# A minibinder for a Bacillales phage head-tail adapter

The target is a phage head-tail adapter protein from Bacillales. Its site is mostly β-strand, with hydrophobic side chains set among acidic ones and a short acidic helical stretch to one side. Nothing here is measured in an experiment: all structures and binding effects are computational predictions.

Target sequence: MPSLKPSVGDNHNISLDDVCDLITVDTELDNLNQPVIKEEHPRQLFCARLNVSRAEFAAAGQLGLKPDLVLAVDSDEYDGENQIDYAGKRYAVYRDYLRTDGYTELYCEVKAGVHKNKPPD

Starting binder: SPELAERFRKLAERFVDRWREYGLRSDEELERMKRPMEKQARRMGGNKEAREVFAEIIMKVMEEQ

This is the structural model for those sequences.
């Protein structure tokens, strides 16, 4: 049976030549049962910054999202974290896409308040 | 190639500097740092030259412990 055509992003088109930090945030309740940030757990990965396509701008815009950053990471290394520090800014991952070549694309919108509770400034 | 191994060295030193800034020192955290670096060494510098750079960097980190 014929197989689906591979995505355009095979390994020779991706060079992980940059670094990012994947962030997990733990919260707890204070004495008033209000959630507060207890701790952030960073984990570093190599990544590649990808261009944002016009199709992605259009699709994200229909959902009220702005694709400020697209990163590729090794799929075996990504554990589903939904926050990223990259180039001095904090981002929220609003979707990911698993490619057939072993990379995962992370589509990110910048978070307000990049200086709040982040370890590096 | 020696050029690719040197590019790996620069990138890996940035990676380790970020790891140090977070104060990550446990054996488990060290292994989580080493694994992506080893994969990257294979991608960027070929097998031998980048693996030698990787080993050098890890040895320096271990000496700091």
């Amino acid at each position: 049976m014929p197989s689906l055509k591979p995505s355009v992003g095979d390994n020779h088109n991706i060079s992980l030549d940059d670094v990012c930090d994947l962030i997990t945030v733990d919260t707890e309740l204070d004495n008033l049962n209000q959630p507060v940030i207890k701790e952030e757990h960073p984990r570093q990965l190599f990544c590649a910054r990808l261009n944002v396509s016009r199709a992605e701008f259009a699709a994200a815009g229909q959902l009220g999202l702005k694709p400020d950053l697209v990163l590729a990471v090794d799929s075996d290394e990504y554990d589903g974290e939904n926050q990223i520090d990259y180039a001095g800014k904090r981002y929220a991952v609003y979707r990911d896409y698993l490619r057939t070549d072993g990379y995962t694309e992370l589509y990110c919108e910048v978070k307000a308040g990049v200086h709040k509770n982040k370890p590096p400034d | 190639s020696p050029e690719l191994a040197e590019r790996f060295r620069k990138l890996a030193e940035r990676f380790v500097d970020r790891w140090r800034e977070y104060g990550l020192r446990s054996d488990e955290e060290l292994e989580r740092m080493k694994r992506p670096m080893e994969k990257q060494a294979r991608r960027m510098g070929g097998n031998k030259e980048a693996r030698e750079v990787f080993a050098e960097i890890i040895m320096k980190v271990m000496e700091e412990q």

Two of the binder's three helices meet the target. On helix 1, L11 rests against target D17, D18 and F46, and F15 against target V19, Q44, L45 and F46. Binder R14 pairs with target D18, while R18 and Y22 both reach target D21. On helix 2, P36, M37 and Q40 gather around target F46, and binder K39 and R43 form salt bridges to target D74.

Each step starts from the best design so far. Residues belong to the binder unless marked as the target's.

## The two contact helices

Step 1 makes R35->N/K39->Y/Q40->Y on helix 2. The predicted outcome for engagement of the target is a large loss. Beforehand, R35 grazes target E77, K39 forms salt bridges with target D74 and D76, and Q40 hydrogen-bonds to the backbone of target L16 while leaning on target F46. The variant cannot be placed reliably. Removing positive charge beside an acidic patch may contribute, but the three effects cannot be separated.

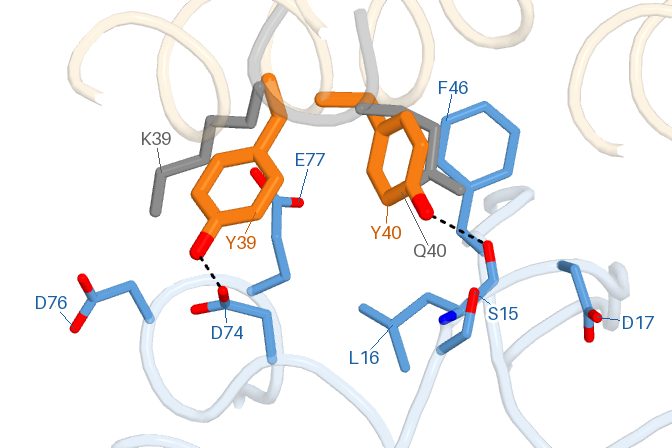
K39->Y and Q40->Y near target L16, F46, D74 and D76, with old side chains gray, new ones orange and target residues blue. Each close-up shows one of several predicted models, with close polar atoms joined by dashes; some don't hold up in repeat predictions, and the text doesn't count them.

Step 2 tries F15->V/R18->N/K39->S, and predicted binding suffers badly. These mutations remove the ring lying across the target's strands, the arginine paired with target D21 and the lysine paired with target D74 and D76. No dependable pose remains to show which loss matters most.

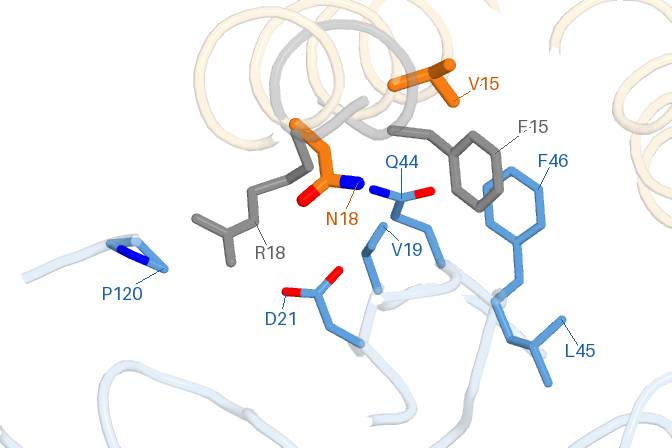
R18->N and F15->V, laid onto the earlier design's pose, near target V19, D21, Q44 and F46.

With Y22->R/R32->H/M59->A in step 3, the modelled association seems to improve. R22 keeps the tyrosine's packing against target D21 and P42, and replaces its hydrogen bond to target D21 with salt bridges to target D21 and D85. H32 settles against target R43, which the like-charged R32 only brushed. Position 59, on helix 3, has no lasting target contact in either form. R18 also gains packing on target V19 and C20 and a hydrogen bond to target Q44. Better charge matching is a plausible explanation, and all three mutations carry forward.

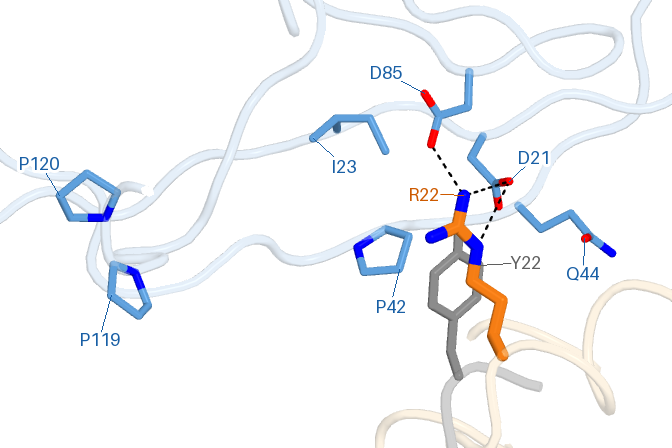
Y22->R beside target D21, P42 and D85.

## Helix 1 along the target's strands

Step 4 makes W19->R, and the computed outcome is a large loss of engagement. Both side chains only skim target Q44, so direct contacts do not explain it. Elsewhere, R22 loses its bridge to target D85, L24 leaves target P42 and H32 leaves target R43. Arginine here may disturb how the binder's helices sit together.

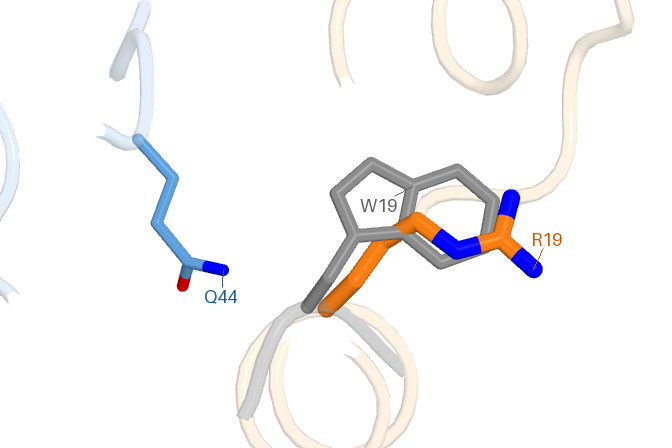
W19->R next to target Q44.

As for R14->K in step 5, predicted binding is essentially unaffected. Lysine keeps the salt bridge with target D18, suggesting that either long, positive side chain serves. The best design so far retains R14.

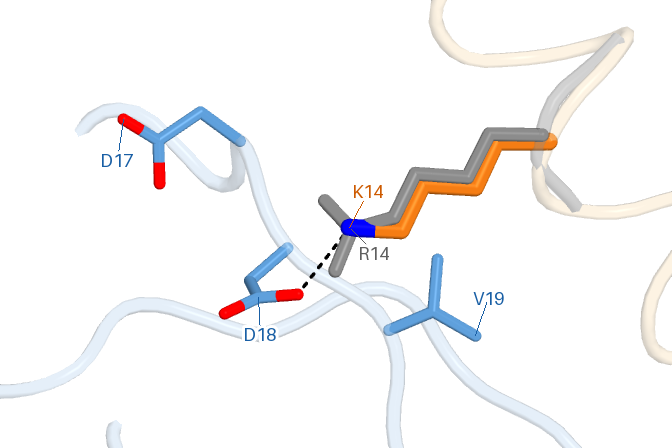
R14->K near target D17, D18 and V19.

With R18->P in step 6, the modelled association seems to deteriorate. Arginine lies along target V19, C20 and Q44, bridges to target D21 and hydrogen-bonds to target Q44. Proline keeps only the packing on target Q44, and R22 loses its salt bridges and its contact with target P42. Proline is short and lacks a backbone NH, so it probably costs both reach and helix regularity.

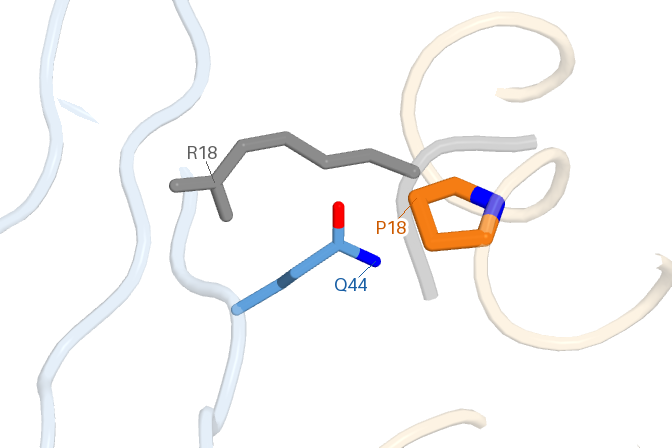
R18->P beside target Q44, with the old binder laid onto the new pose.

Step 7 tries R18->L, and the predicted outcome is no real change. Leucine touches only target V19, while W19 gains a backbone hydrogen bond with target Q44. The salt bridge at position 18 therefore looks dispensable when a helix-friendly side chain still covers target V19. R18 stays.

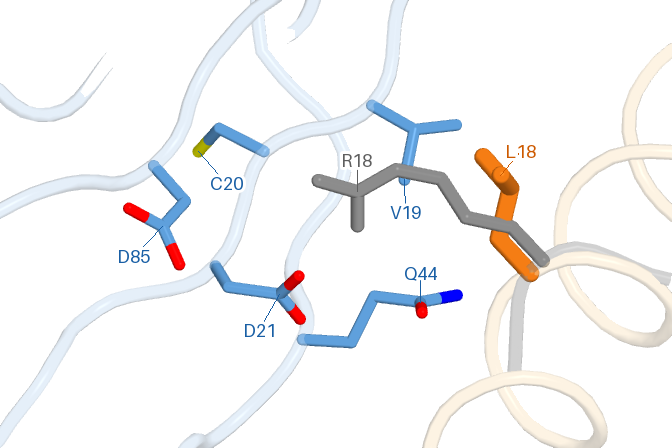
R18->L near target V19, C20, D21 and Q44.

## Around target F46 and D21

Step 8 makes Q40->I on helix 2, and predicted binding suffers severely, with no trustworthy pose. Glutamine both packs against target F46 and hydrogen-bonds to the backbone of target L16. Isoleucine has no polar side-chain group and branches close to the helix, so either the missing bond or the shape could be responsible.

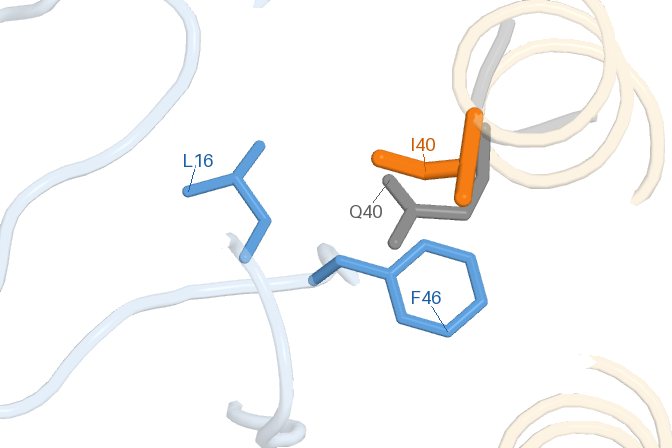
Q40->I beside target L16 and F46.

With F15->T/P36->Y/Q40->W in step 9, the modelled association seems to deteriorate sharply. All three original residues touch target F46, and F15 and P36 also touch target L45. The variant has no well-defined placement. Shrinking one side chain while enlarging two may spoil the fit around this hydrophobic patch.

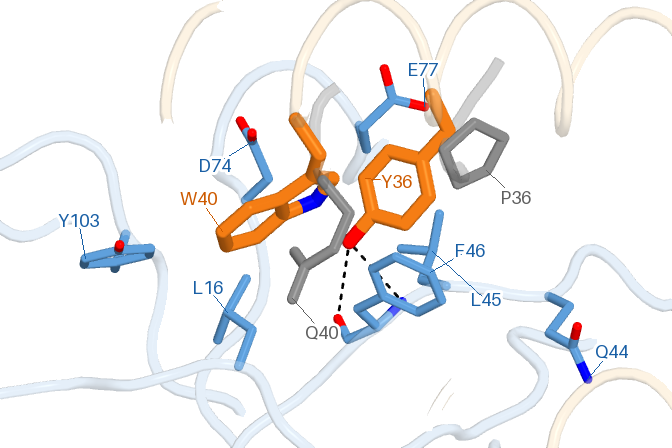
P36->Y and Q40->W near target L16, L45, F46 and E77.

Step 10 makes R22->F on helix 1, and the predicted outcome is a loss of engagement. The ring packs against target D21, P42 and Q44 but cannot replace the salt bridges to target D21 and D85. R18 also loses its packing on target V19 and C20 and its hydrogen bond to target Q44. This acidic corner appears to prefer a cation to a nonpolar ring.

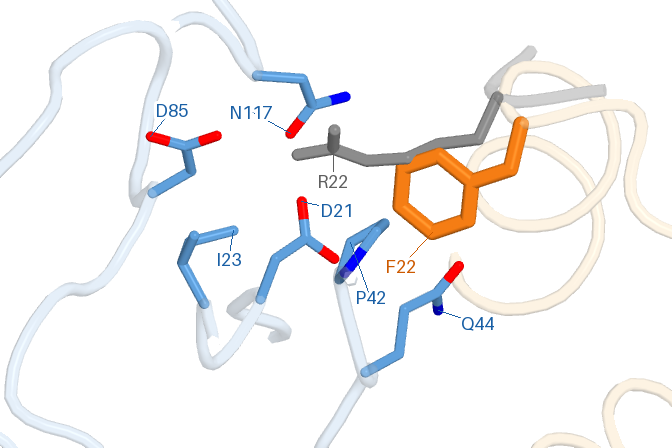
R22->F among target D21, P42, Q44 and D85.

In step 11, R7->S/L11->H/K39->D, predicted binding suffers heavily. Originally R7 just reaches target S15, L11 lies against target D17 and F46, and K39 bridges to target D76 while touching target E77. The new contacts are too uncertain to read. Aspartate at position 39 would likely be repelled by those acids, though the more polar residue at position 11 could also matter.

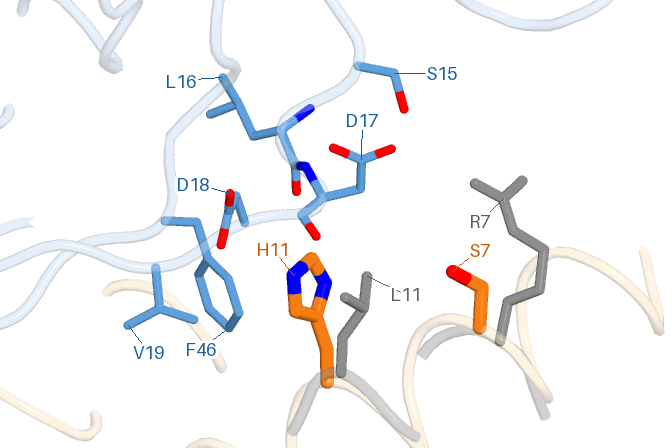
L11->H and R7->S, laid onto the earlier design's pose, near target S15, D17 and F46.

## Around target V19 and Q44

With R18->V in step 12, the computed association seems to weaken. Valine touches target Q44 but, unlike leucine, misses target V19. R22 loses its bridge to target D85, and L24 its contact with target P42. A hydrophobic side chain alone appears insufficient here, and length and helix preference probably count too.

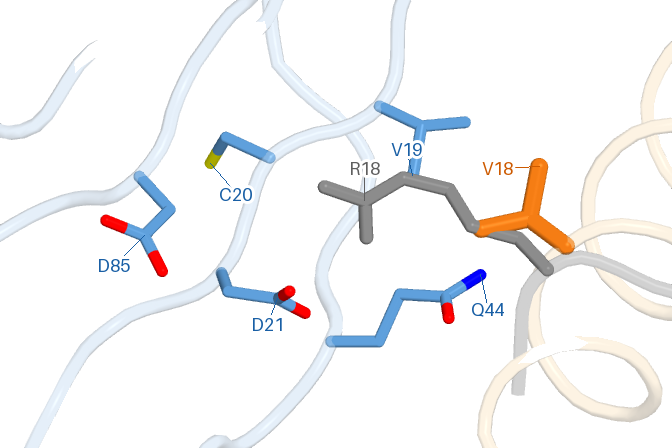
R18->V near target V19, D21 and Q44.

Step 13 makes L11->F/F15->Y/P36->I, and the predicted outcome is little or no change. F11 keeps contact with target D17 but loses target F46. Y15 preserves the phenylalanine's contacts and adds a hydrogen bond to the backbone of target Q44. I36 retains target L45 and F46 and reaches target E77. R18, W19 and H32 gain hydrogen bonds, while H32 and K39 lose packing. Gains and losses may cancel, and the set is not kept.

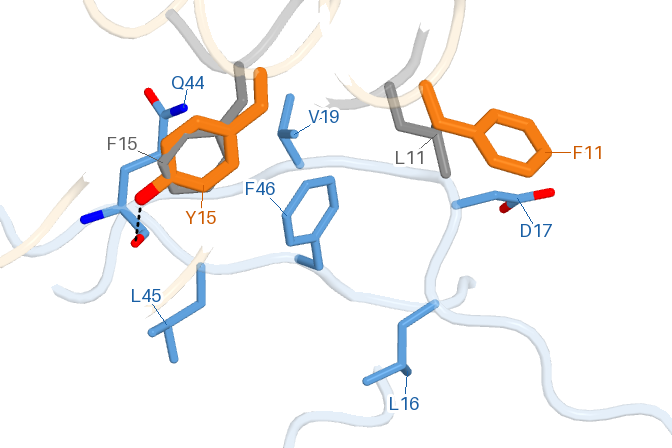
F15->Y and L11->F near target D17, V19, Q44 and F46.

On F15->V alone, in step 14, predicted binding suffers greatly, and the binder finds no convincing pose. Phenylalanine spans target V19, Q44, L45 and F46, and its backbone hydrogen-bonds to target Q44. Valine is probably too small to cover that surface. This mutation could by itself account for a loss like that in step 2.

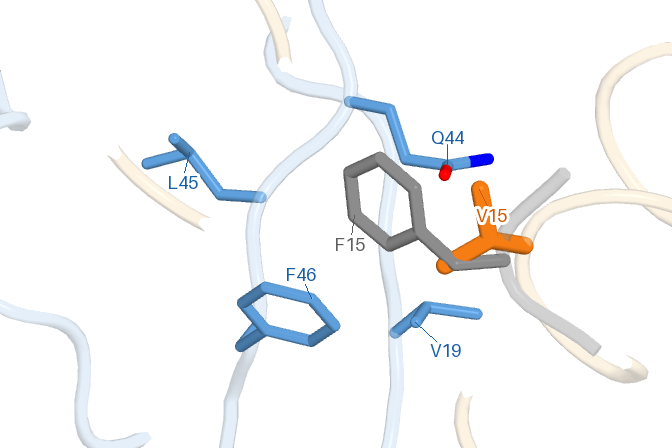
F15->V against target V19, Q44, L45 and F46.

With R14->K/F15->N/R18->Y in step 15, the modelled association seems to deteriorate drastically, leaving the pose unresolved. R14->K is neutral by itself, so suspicion falls on the small, polar asparagine replacing the ring over target V19 and F46. Tyrosine also removes the charge that R18 offers target D21, and its share is unknown.

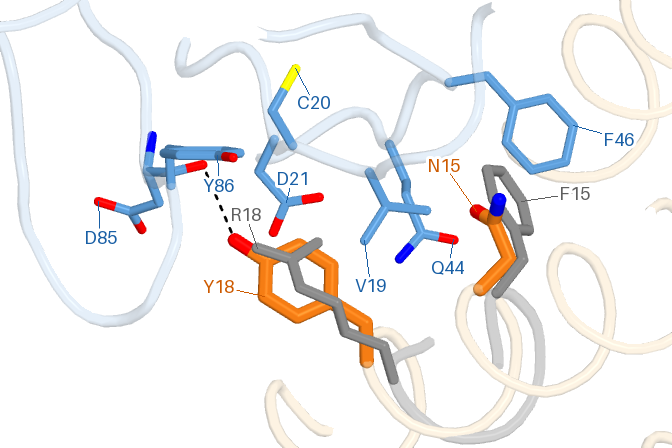
R18->Y and F15->N near target V19, D21, Q44 and F46.

Step 16 makes W19->T/H32->E/Q40->Y, and the predicted outcome is about the same engagement. T19 hydrogen-bonds to target Q44, which W19 hardly meets, while E32 largely gives up the contact with target R43. Y40 keeps the hydrogen bond to the backbone of target L16 and packs against target L16 and F46. R35 gains a salt bridge to target E77, but R22 loses its own bridges. Tyrosine can apparently fill glutamine's role in this setting, so it need not be the cause of the loss in step 1. None of the three carries forward.

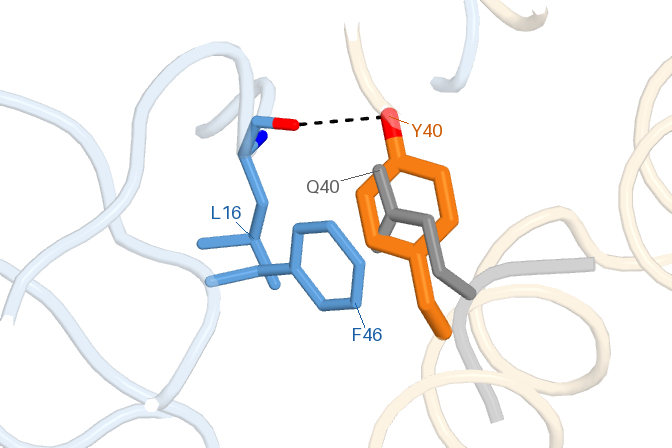
Q40->Y beside target L16 and F46.

For R18->M in step 17, predicted binding is largely unaffected. Like leucine, methionine keeps only the contact with target V19, and W19 gains a backbone hydrogen bond with target Q44. This supports the inference that reach matters more than charge here. The best design so far keeps R18.

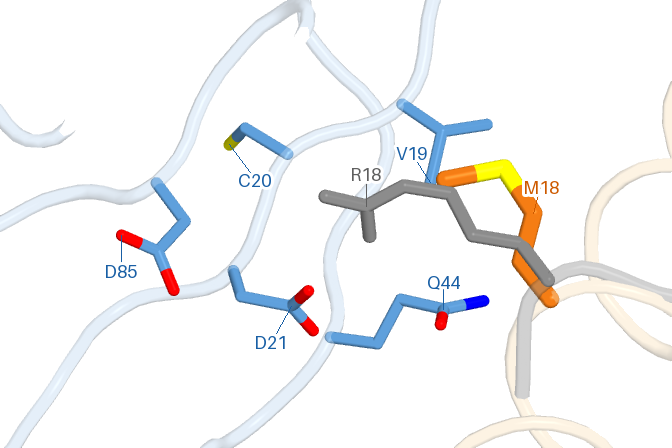
R18->M near target V19, C20, D21 and Q44.

## Helix 2 beside target L45 and E77

With R22->I/R35->K/P36->W in step 18, the modelled association seems to deteriorate steeply, and no reliable pose emerges. Isoleucine cannot bridge to target D21 and D85, lysine keeps the positive charge that R35 holds near target R43, and tryptophan adds bulk where proline meets target L45 and F46. Lost charge pairing and crowding are both possible causes.

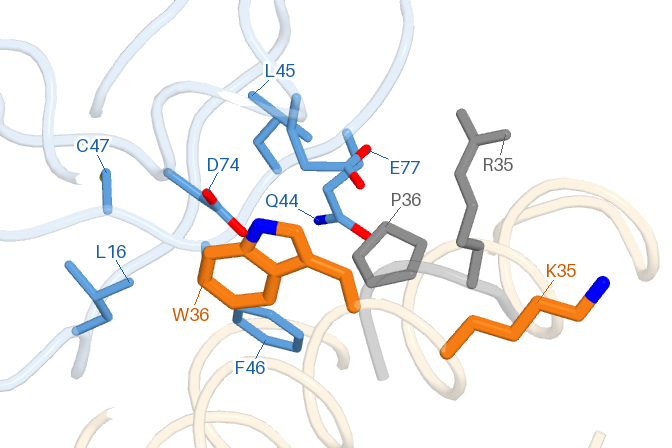
P36->W and R35->K near target L45, F46 and E77.

Step 19 makes P36->M, and the predicted outcome for engagement is an improvement. Methionine trades proline's contacts with target L45 and F46 for packing on target E77, which K39 no longer packs against. R18 gains a hydrogen bond to the backbone of target C20, H32 gains one to the backbone of target Q44, and W19 makes a backbone hydrogen bond with that same residue. Replacing a proline within helix 2 may let both helices seat better. The mutation is kept.

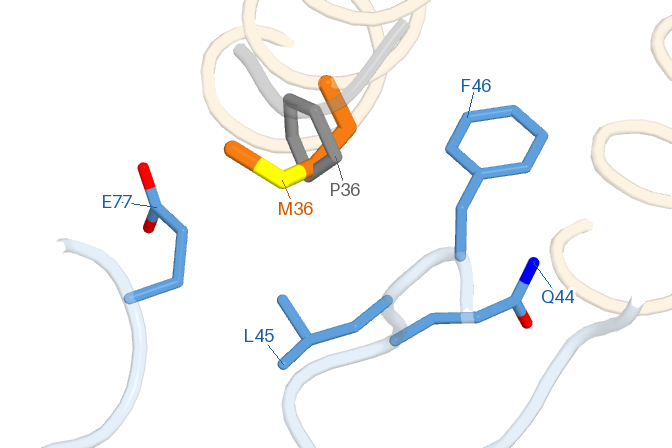
P36->M near target Q44, L45, F46 and E77.

## The whole interface

The best design overall carries Y22->R/R32->H/P36->M/M59->A. It is predicted to bind far better than the starting design, and its interface is modelled with confidence.

Final binder: SPELAERFRKLAERFVDRWRERGLRSDEELEHMKRMMEKQARRMGGNKEAREVFAEIIAKVMEEQ

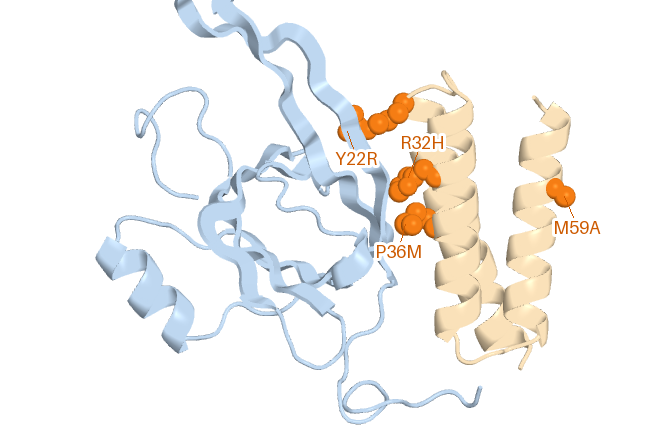
The final complex, with the target pale blue, the binder pale orange and side chains that differ from the start shown as orange spheres.

The predictions favor an aromatic ring at binder position 15, spread over target V19, Q44, L45 and F46, and a side chain at position 40 that can hydrogen-bond to the backbone of target L16 while touching target F46. Phenylalanine and glutamine fill these roles, and tyrosine is tolerated at each within a particular combination. L11 and M37 complete the cover of target F46, and methionine is preferred to proline at position 36.

Around this center, the predictions favor positive side chains facing the target's acids: arginine or lysine at position 14 for target D18, and arginine at position 22 for target D21 and D85. Binder R35, K39 and R43 pair with the patch formed by target D74 and E77, though none is tested alone. Position 18 needs enough length to reach target V19, as arginine, leucine and methionine have.

The changes to avoid, on these predictions, are a small side chain at position 15, proline or valine at 18, arginine at 19, phenylalanine in place of arginine at 22, and isoleucine at 40. Large aromatics at position 36 and loss of the positive charge at 39 are also suspect, but appear only alongside other mutations.